Reshaping a nanobody against the DRBM domain of ribonuclease 3

The binder covers a strand edge and the adjoining loop on the DRBM domain of ribonuclease 3 from Psychromonas ingrahamii. This surface mixes hydrophobic side chains with glutamates and offers exposed backbone for hydrogen bonding.

Target sequence: DPKTRLQEHLQSRKQPLPIYEVLEIKGEAHNQRFTMSCSIDGLKSVQGQGTSRRKAEQIAANKMLDSLSG

Starting nanobody (VHH): QVQLVESGGGSVQAGGSLRLSCAASGSTLSNYAFGWFRQAPGKEREGVAALYSPAGLIYYANSVKGRFTVSLDNAKNTVYLQMNSLKPEDTALYYCAAREGFTIRWTLPEKYDYWGQGTQVTVSA

Modelled complex:
């Protein structure tokens, strides 16, 4: 789970936990698209989109993990 | 297709309270965000509070935090704005607004498709 991996990465370095925020929800109740941001201290926030809050958060967390390894 | 009617405005002395109501009617409103805006004479319309119930998201302008509370009664399709500790600078025409879905840019009037006619709130010193 990318959210868990990001949390463990930050905790091992004694850094604050990530903050996830809903930026937008579009579409009808049964067919929605979520846009989530993921923020950590000292880095630009990243965004993820998905068909649920959880999926959008996972995508945002993966993008943050990628930026940390890069 | 969505109609919004505000009520509950009036005159009150500073330190007092008022509760505004926004009755919403039309299609199914379960996936709607609601916002309260206000406009004083000669000033731009500003966002006061917003609520998107499906995700439990509630926002307030810094000038009203701790004094105002927004809520929704789903059974009545009515949004409320409880205004406590009112100040003369809260004097304005208050509007209810609605949109389908959610945006973090809740203070921007152009993000809302439906508007009420407004209810006047006057707070005397």
């Amino acid at each position: 789970d990318p959210k868990t991996r990001l949390q463990e990465h930050l905790q091992s370095r004694k850094q604050p936990l990530p903050i996830y925020e809903v930026l937008e929800i579009k579409g009808e109740a049964h067919n929605q698209r979520f846009t989530m941001s993921c923020s950590i201290d000292g880095l630009k926030s990243v965004q993820g989109q998905g068909t649920s809050r959880r999926k959008a958060e996972q995508i945002a967390a993966n993008k943050m993990l990628d930026s940390l390894s890069g | 297709q969505v109609q919004l009617v505000e009520s509950g405005g009036g005159s009150v002395q500073a330190g007092g309270s008022l509760r505004l109501s926004c009755a919403a009617s039309g299609s199914t409103l379960s996936n709607y965000a609601f916002g309260w805006f206000r406009q004083a004479p000669g000033k731009e319309r500003e966002g006061v509070a917003a609520l998107y119930s499906p995700a439990g998201l509630i926002y307030y302008a810094n000038s009203v935090k701790g004094r105002f509370t927004v809520s929704l009664d789903n059974a009545k399709n009515t949004v409320y704005l409880q205004m406590n500790s009112l100040k003369p600078e809260d004097t304005a025409l208050y509007y209810c607004a609605a949109r389908e879905g959610f945006t973090i840019r809740w203070t921007l009037p152009e993000k809302y498709d439906y508007w009420g006619q407004g209810t006047q709130v006057t707070v005397s010193a």

Numbering is sequential along each chain and follows no antibody scheme. The target's strand runs from E21 to I25, and its loop includes G27, E28, A29 and Q32, with F34 and the helix residue R53 nearby. The binder meets it with N31 in CDR1, Y52 and L57 in CDR2, and F102 and I104 in CDR3.

All structures and effects here are computed, from predicted models assessed at the interface, and none is measured. Each variant is built on the best design so far, called the parent sequence, and compared with it.

N31->M in the binder is expected to raise affinity for the target. The asparagine hydrogen-bonds to the target's G27 backbone and to Q32, and rests against A29. Methionine gives up both bonds and lies against A29 and Q32, so nonpolar contact may repay the loss of polar bonds that compete with water. This variant becomes the parent sequence.

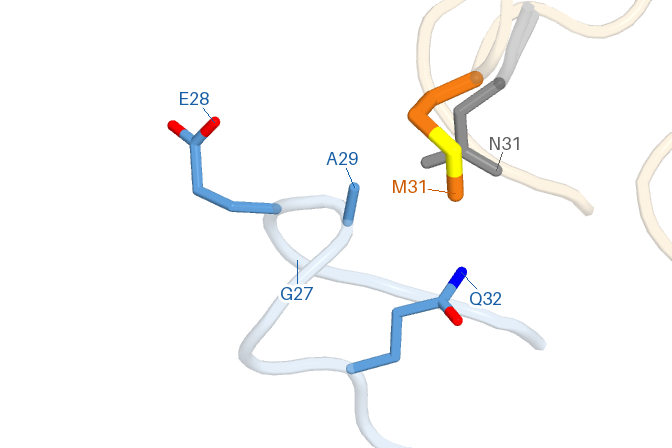
N31->M beside target G27, E28, A29 and Q32, with the old side chain gray, the new one orange and the target's residues blue. Dashes in these pictures mark polar contacts in a single prediction; the text follows the consensus of the predictions, so the two can differ.

If we introduce M31->N + F102->W, the prediction is steady binding. N31 recovers its two hydrogen bonds. In CDR3, F102 lies across target V22 through I25 and pairs its backbone with I25. Tryptophan keeps that pairing and the V22 and I25 contacts, and trades L23 and E24 for a hydrogen bond to the V22 backbone. The larger ring appears to fit, though the two effects cannot be separated. The parent sequence stays.

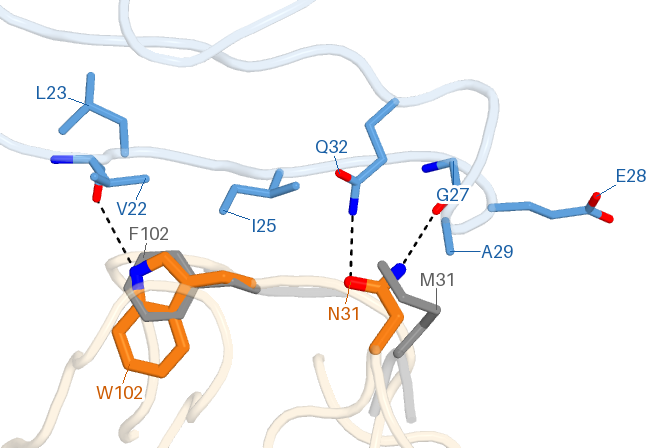
M31->N + F102->W beside target V22, L23, I25, G27, A29 and Q32.

F102->Y: a much worse binder, by prediction. The variant has no reliable placement on the target, although it adds only a hydroxyl to the ring. That polar tip may be hard to accommodate here, but without a trustworthy model the cause is uncertain.

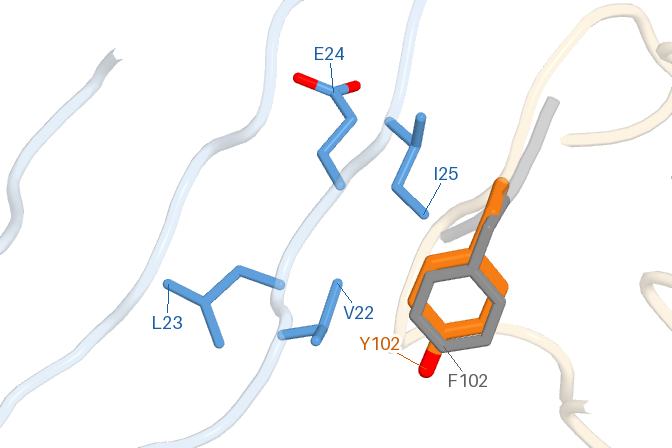
F102->Y beside target V22, L23, E24 and I25.

If F102->L goes ahead, the parent sequence is predicted to remain by far the better binder. Again no dependable complex emerges. Leucine is hydrophobic but lacks the broad face that phenylalanine spreads over four target residues, which suggests that shape matters as well as greasiness.

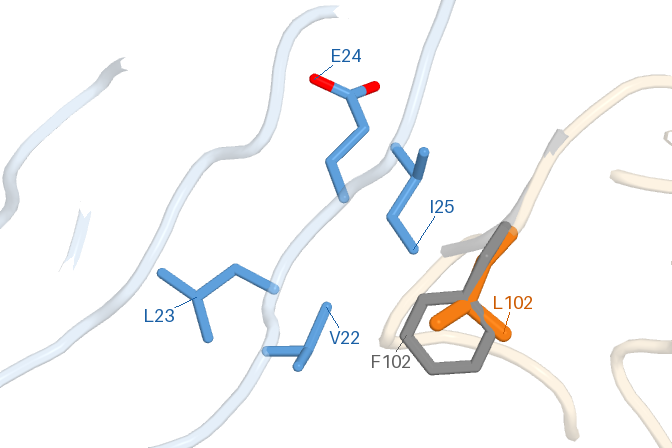
F102->L laid onto the parent's pose, beside target V22, L23, E24 and I25.

Provided F102->L + I104->N is present, the binder's modelled hold on the target loosens sharply. In the parent sequence, I104 touches target E21 and L23 and forms a backbone hydrogen bond with L23. Asparagine would be a polar neighbour for that leucine, but F102->L alone already leaves the binding mode unresolved, as it is here, so we learn little about position 104.

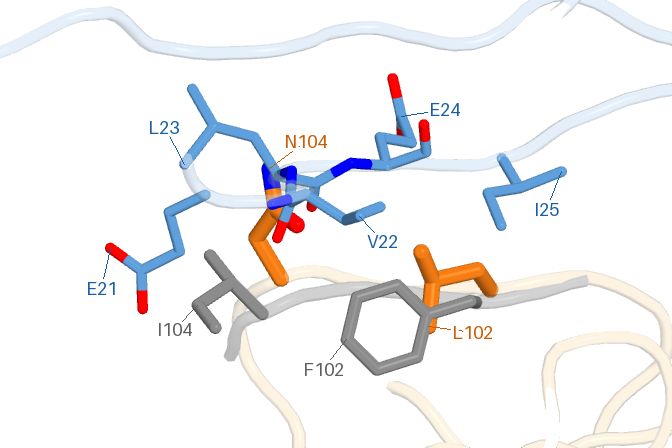
F102->L + I104->N laid onto the parent's pose, beside target E21 through I25.

T28->D + I104->P in the binder is expected to lower affinity greatly, and the variant cannot be placed with confidence. The binder's T28 has no stable contact to lose. Proline lacks an amide hydrogen and constrains the chain, so it could disrupt the backbone pairing with target L23, though the aspartate may also contribute.

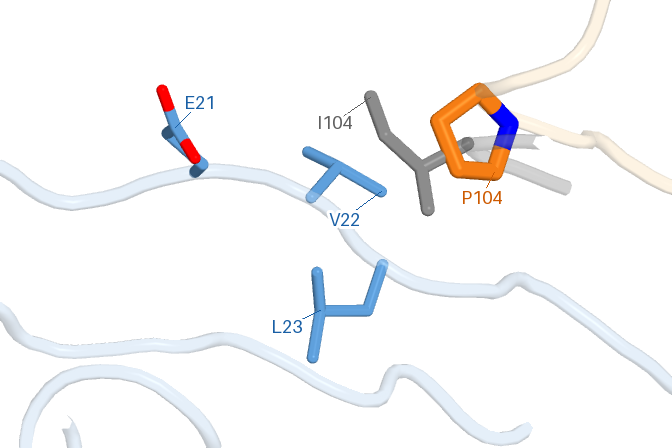
I104->P beside target E21, V22 and L23.

If we introduce T103->Y, what we see in the model is much looser binding. T103, between the two CDR3 residues that pair with the strand, only grazes target L23 and E24. Tyrosine presses against E24, while F102 loses that contact and M31 shifts from target Q32 to E28. The bulky ring seems to gain its contact by unsettling the rest of the interface.

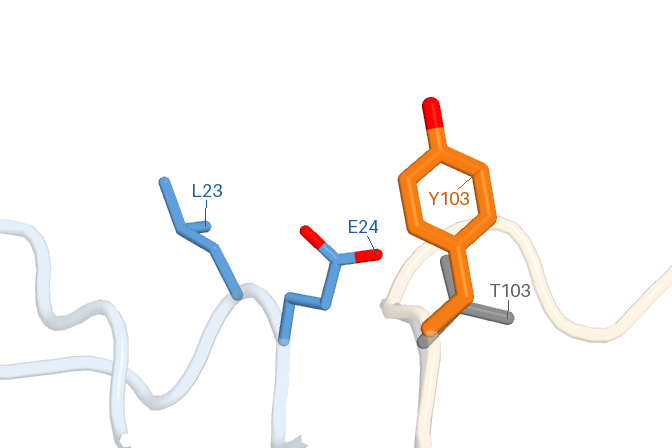
T103->Y beside target L23 and E24.

L57->G + F102->V: a far worse predicted binder, with no credible docking arrangement. Glycine removes the CDR2 side chain that rests on target V22, and valine removes the ring that covers the same residue. Thinning both sides of this hydrophobic contact is a plausible cause, but the share of each is unknown.

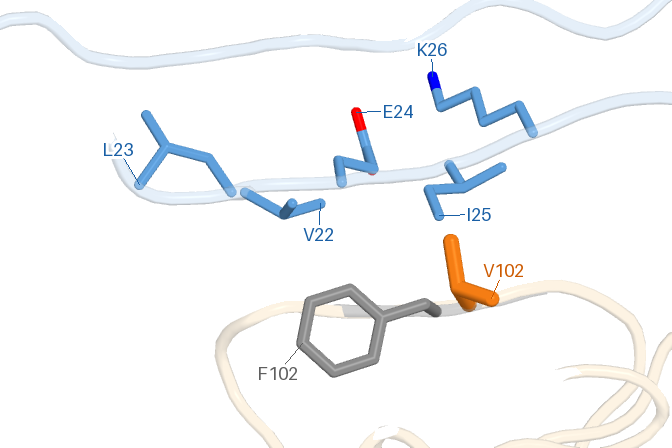
F102->V laid onto the parent's pose, beside target V22 through K26.

If Y59->H + I104->L goes ahead, the parent sequence is expected to stay well ahead. Y59 in CDR2 brushes target V22, and histidine makes no lasting contact. L104 keeps the contacts with E21 and L23 and the backbone bond. These small differences do not explain so large a drop.

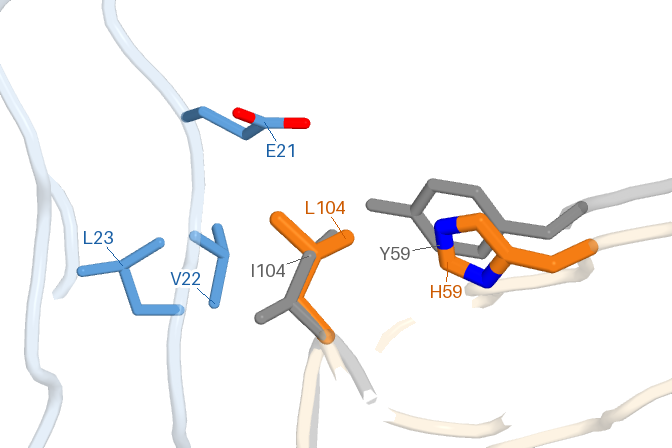
Y59->H + I104->L beside target E21, V22 and L23.

Provided Y52->Q + L57->F is present, the binder's hold is predicted to loosen greatly, leaving no convincing pose. Y52 does two jobs, lying against target I25 and hydrogen-bonding to Q32. Glutamine could supply the bond but not the aromatic surface, while phenylalanine might crowd V22 where leucine fits. Either could be responsible.

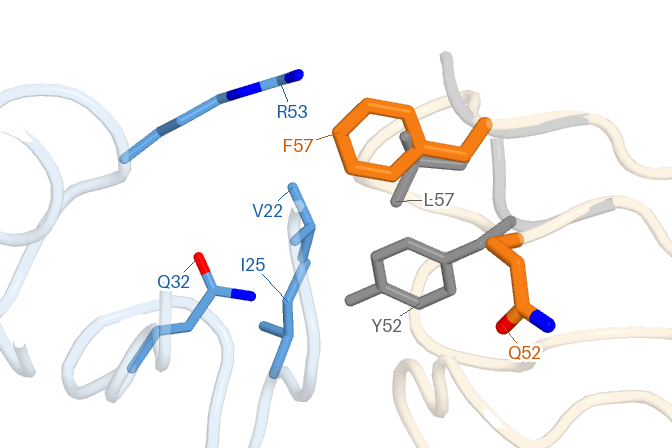
Y52->Q + L57->F laid onto the parent's pose, beside target V22, I25, Q32 and R53.

A55->Q + G56->D in the binder is expected to raise affinity. A55 in CDR2 scarcely reaches target I25 and R53, whereas the longer glutamine settles against I25 and F34. Position 56 has no persistent contact before or after, and F102 loses its contact with E24. The added reach is a plausible benefit, although the aspartate could act through loop shape or charge. Both substitutions enter the parent sequence.

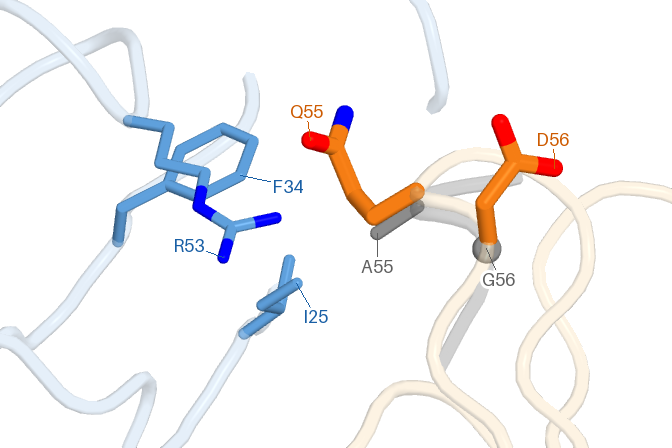
A55->Q + G56->D beside target I25, F34 and R53.

If we introduce M31->T + I104->Y, the computed result is much looser binding. T31 touches target E28 in place of A29 and Q32. Y104 contacts V22 and L23 but loses E21 and the backbone bond to L23. Elsewhere, L57 leaves V22, while Q55 gains contact and a hydrogen bond with Q32. The weakened strand pairing may outweigh these gains, though neither substitution is isolated.

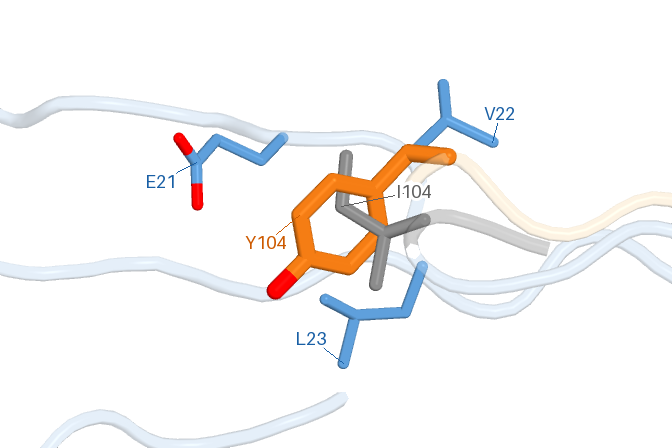
I104->Y beside target E21, V22 and L23.

M31->N + I104->P: a much worse binder in the prediction, with no well-defined complex. Asparagine at 31 is compatible with the binding mode in earlier designs, while both variants carrying P104 lose it. This points toward proline disturbing the pairing with target L23.

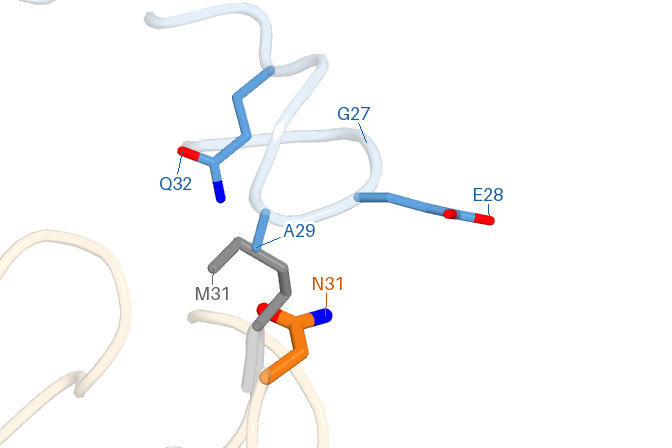
M31->N beside target G27, E28, A29 and Q32.

If Q55->L goes ahead, the parent sequence is predicted to be much the better binder. Leucine might seem a natural partner for target I25 and F34, yet it loses F34 and only skims V22, I25 and R53. Y52 loses its bond to Q32, L57 leaves V22 and I104 leaves E21. The binder's R99 gains a salt bridge to E24 and F102 touches E24 again, evidently without compensating. The branched side chain may fit less well than slender glutamine.

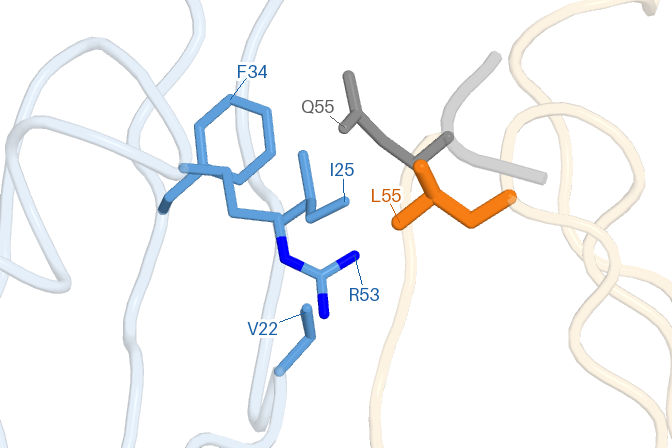
Q55->L beside target V22, I25, F34 and R53.

Provided T103->V is present, the binder's hold is expected to loosen. Valine is nearly the size of threonine, with a methyl in place of the hydroxyl, and it makes fuller contact with target E24. As with tyrosine, that contact brings no benefit, perhaps because a small polar side chain better suits the neighbouring glutamate.

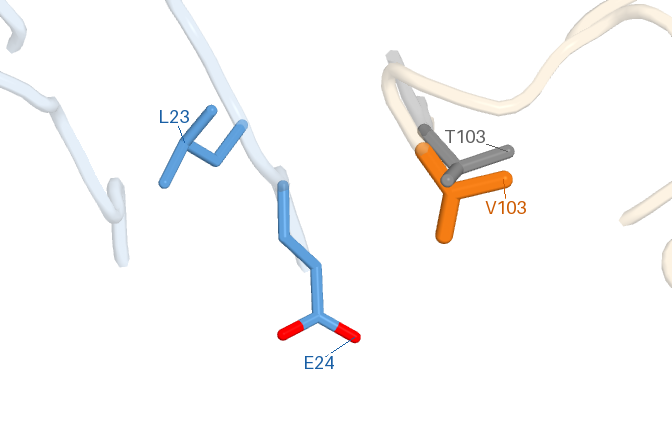
T103->V beside target L23 and E24.

M31->N + E110->S in the binder is expected to raise affinity. N31 restores the hydrogen bonds to the target's G27 backbone and Q32 and keeps the A29 contact. Position 110 in CDR3 has no regular target contact with either residue. Removing its negative charge might help against a glutamate-rich patch, or alter the loop's shape. Since methionine was favored at 31 earlier, we cannot simply credit asparagine. Both changes pass into the parent sequence.

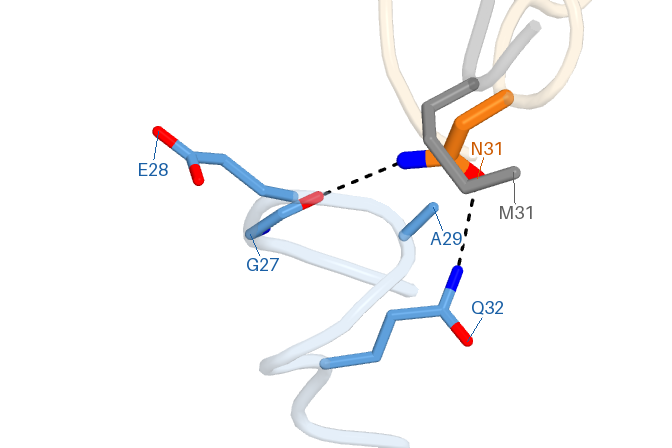
M31->N beside target G27, E28, A29 and Q32.

If we introduce L57->Q, the model gives much looser binding. Glutamine still rests on target V22, and F102 even regains E24, so no lost contact accounts for the drop. A likely reason is that a polar amide is a poorer partner for valine than leucine is.

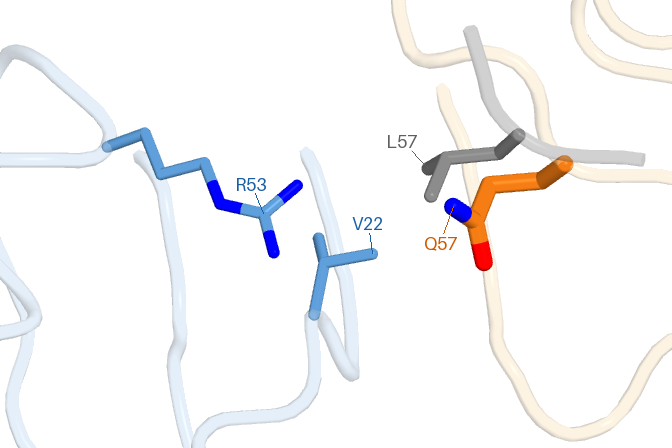
L57->Q beside target V22 and R53.

F102->V: a worse binder, as predicted for this parent sequence. Valine keeps the backbone bond and side-chain contact with target I25 but no longer reaches V22 or L23, and Q55 moves from F34 to I25. The backbone pairing thus survives without the ring, and the lost coverage of the strand probably explains the cost.

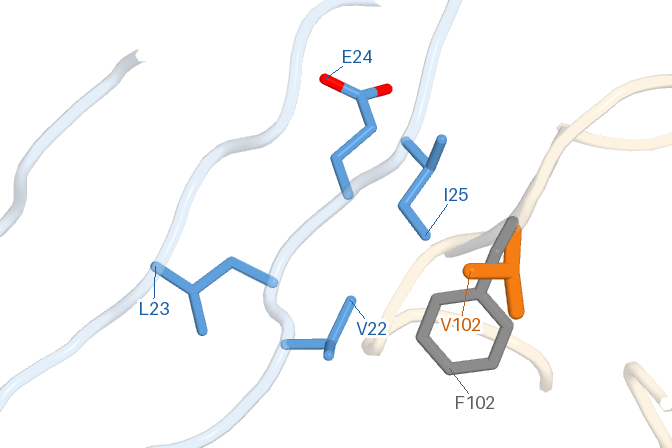
F102->V beside target V22, L23, E24 and I25.

The best design overall carries A55->Q + G56->D + E110->S, with position 31 back at its original asparagine. It is predicted to bind far better than the starting nanobody, and its modelled interface is of moderate confidence.

Final sequence: QVQLVESGGGSVQAGGSLRLSCAASGSTLSNYAFGWFRQAPGKEREGVAALYSPQDLIYYANSVKGRFTVSLDNAKNTVYLQMNSLKPEDTALYYCAAREGFTIRWTLPSKYDYWGQGTQVTVSA

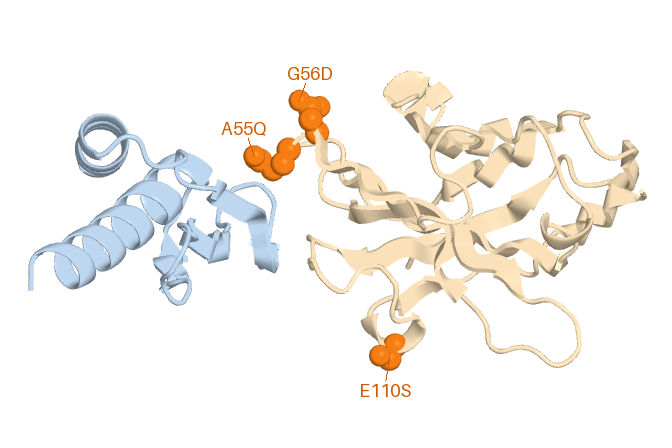
The whole final complex, with the target pale blue, the binder pale orange and side chains that differ from the start as orange spheres.

Against this target, the predictions favor a CDR3 that pairs its backbone with the strand, through binder position 102 to target I25 and position 104 to L23. They favor a broad hydrophobic ring at 102, where phenylalanine serves and tryptophan appears tolerated, but tyrosine, leucine and valine fare worse. Threonine is preferred at 103 over tyrosine or valine. Isoleucine is the safest choice at 104 and proline the most suspect, although every replacement there comes with a second substitution.

Around that core, the models favor hydrophobic leucine at binder position 57 against target V22 and glutamine at 55 reaching F34, and they disfavor exchanging those residue types. They retain Y52 for I25 and Q32, and accept either asparagine or methionine at 31 against the loop. D56 and S110 belong to favored pairs but have no demonstrated role of their own. Above all, the predictions argue against giving up backbone pairing or hydrophobic cover on the strand, even in return for new contacts at the margins.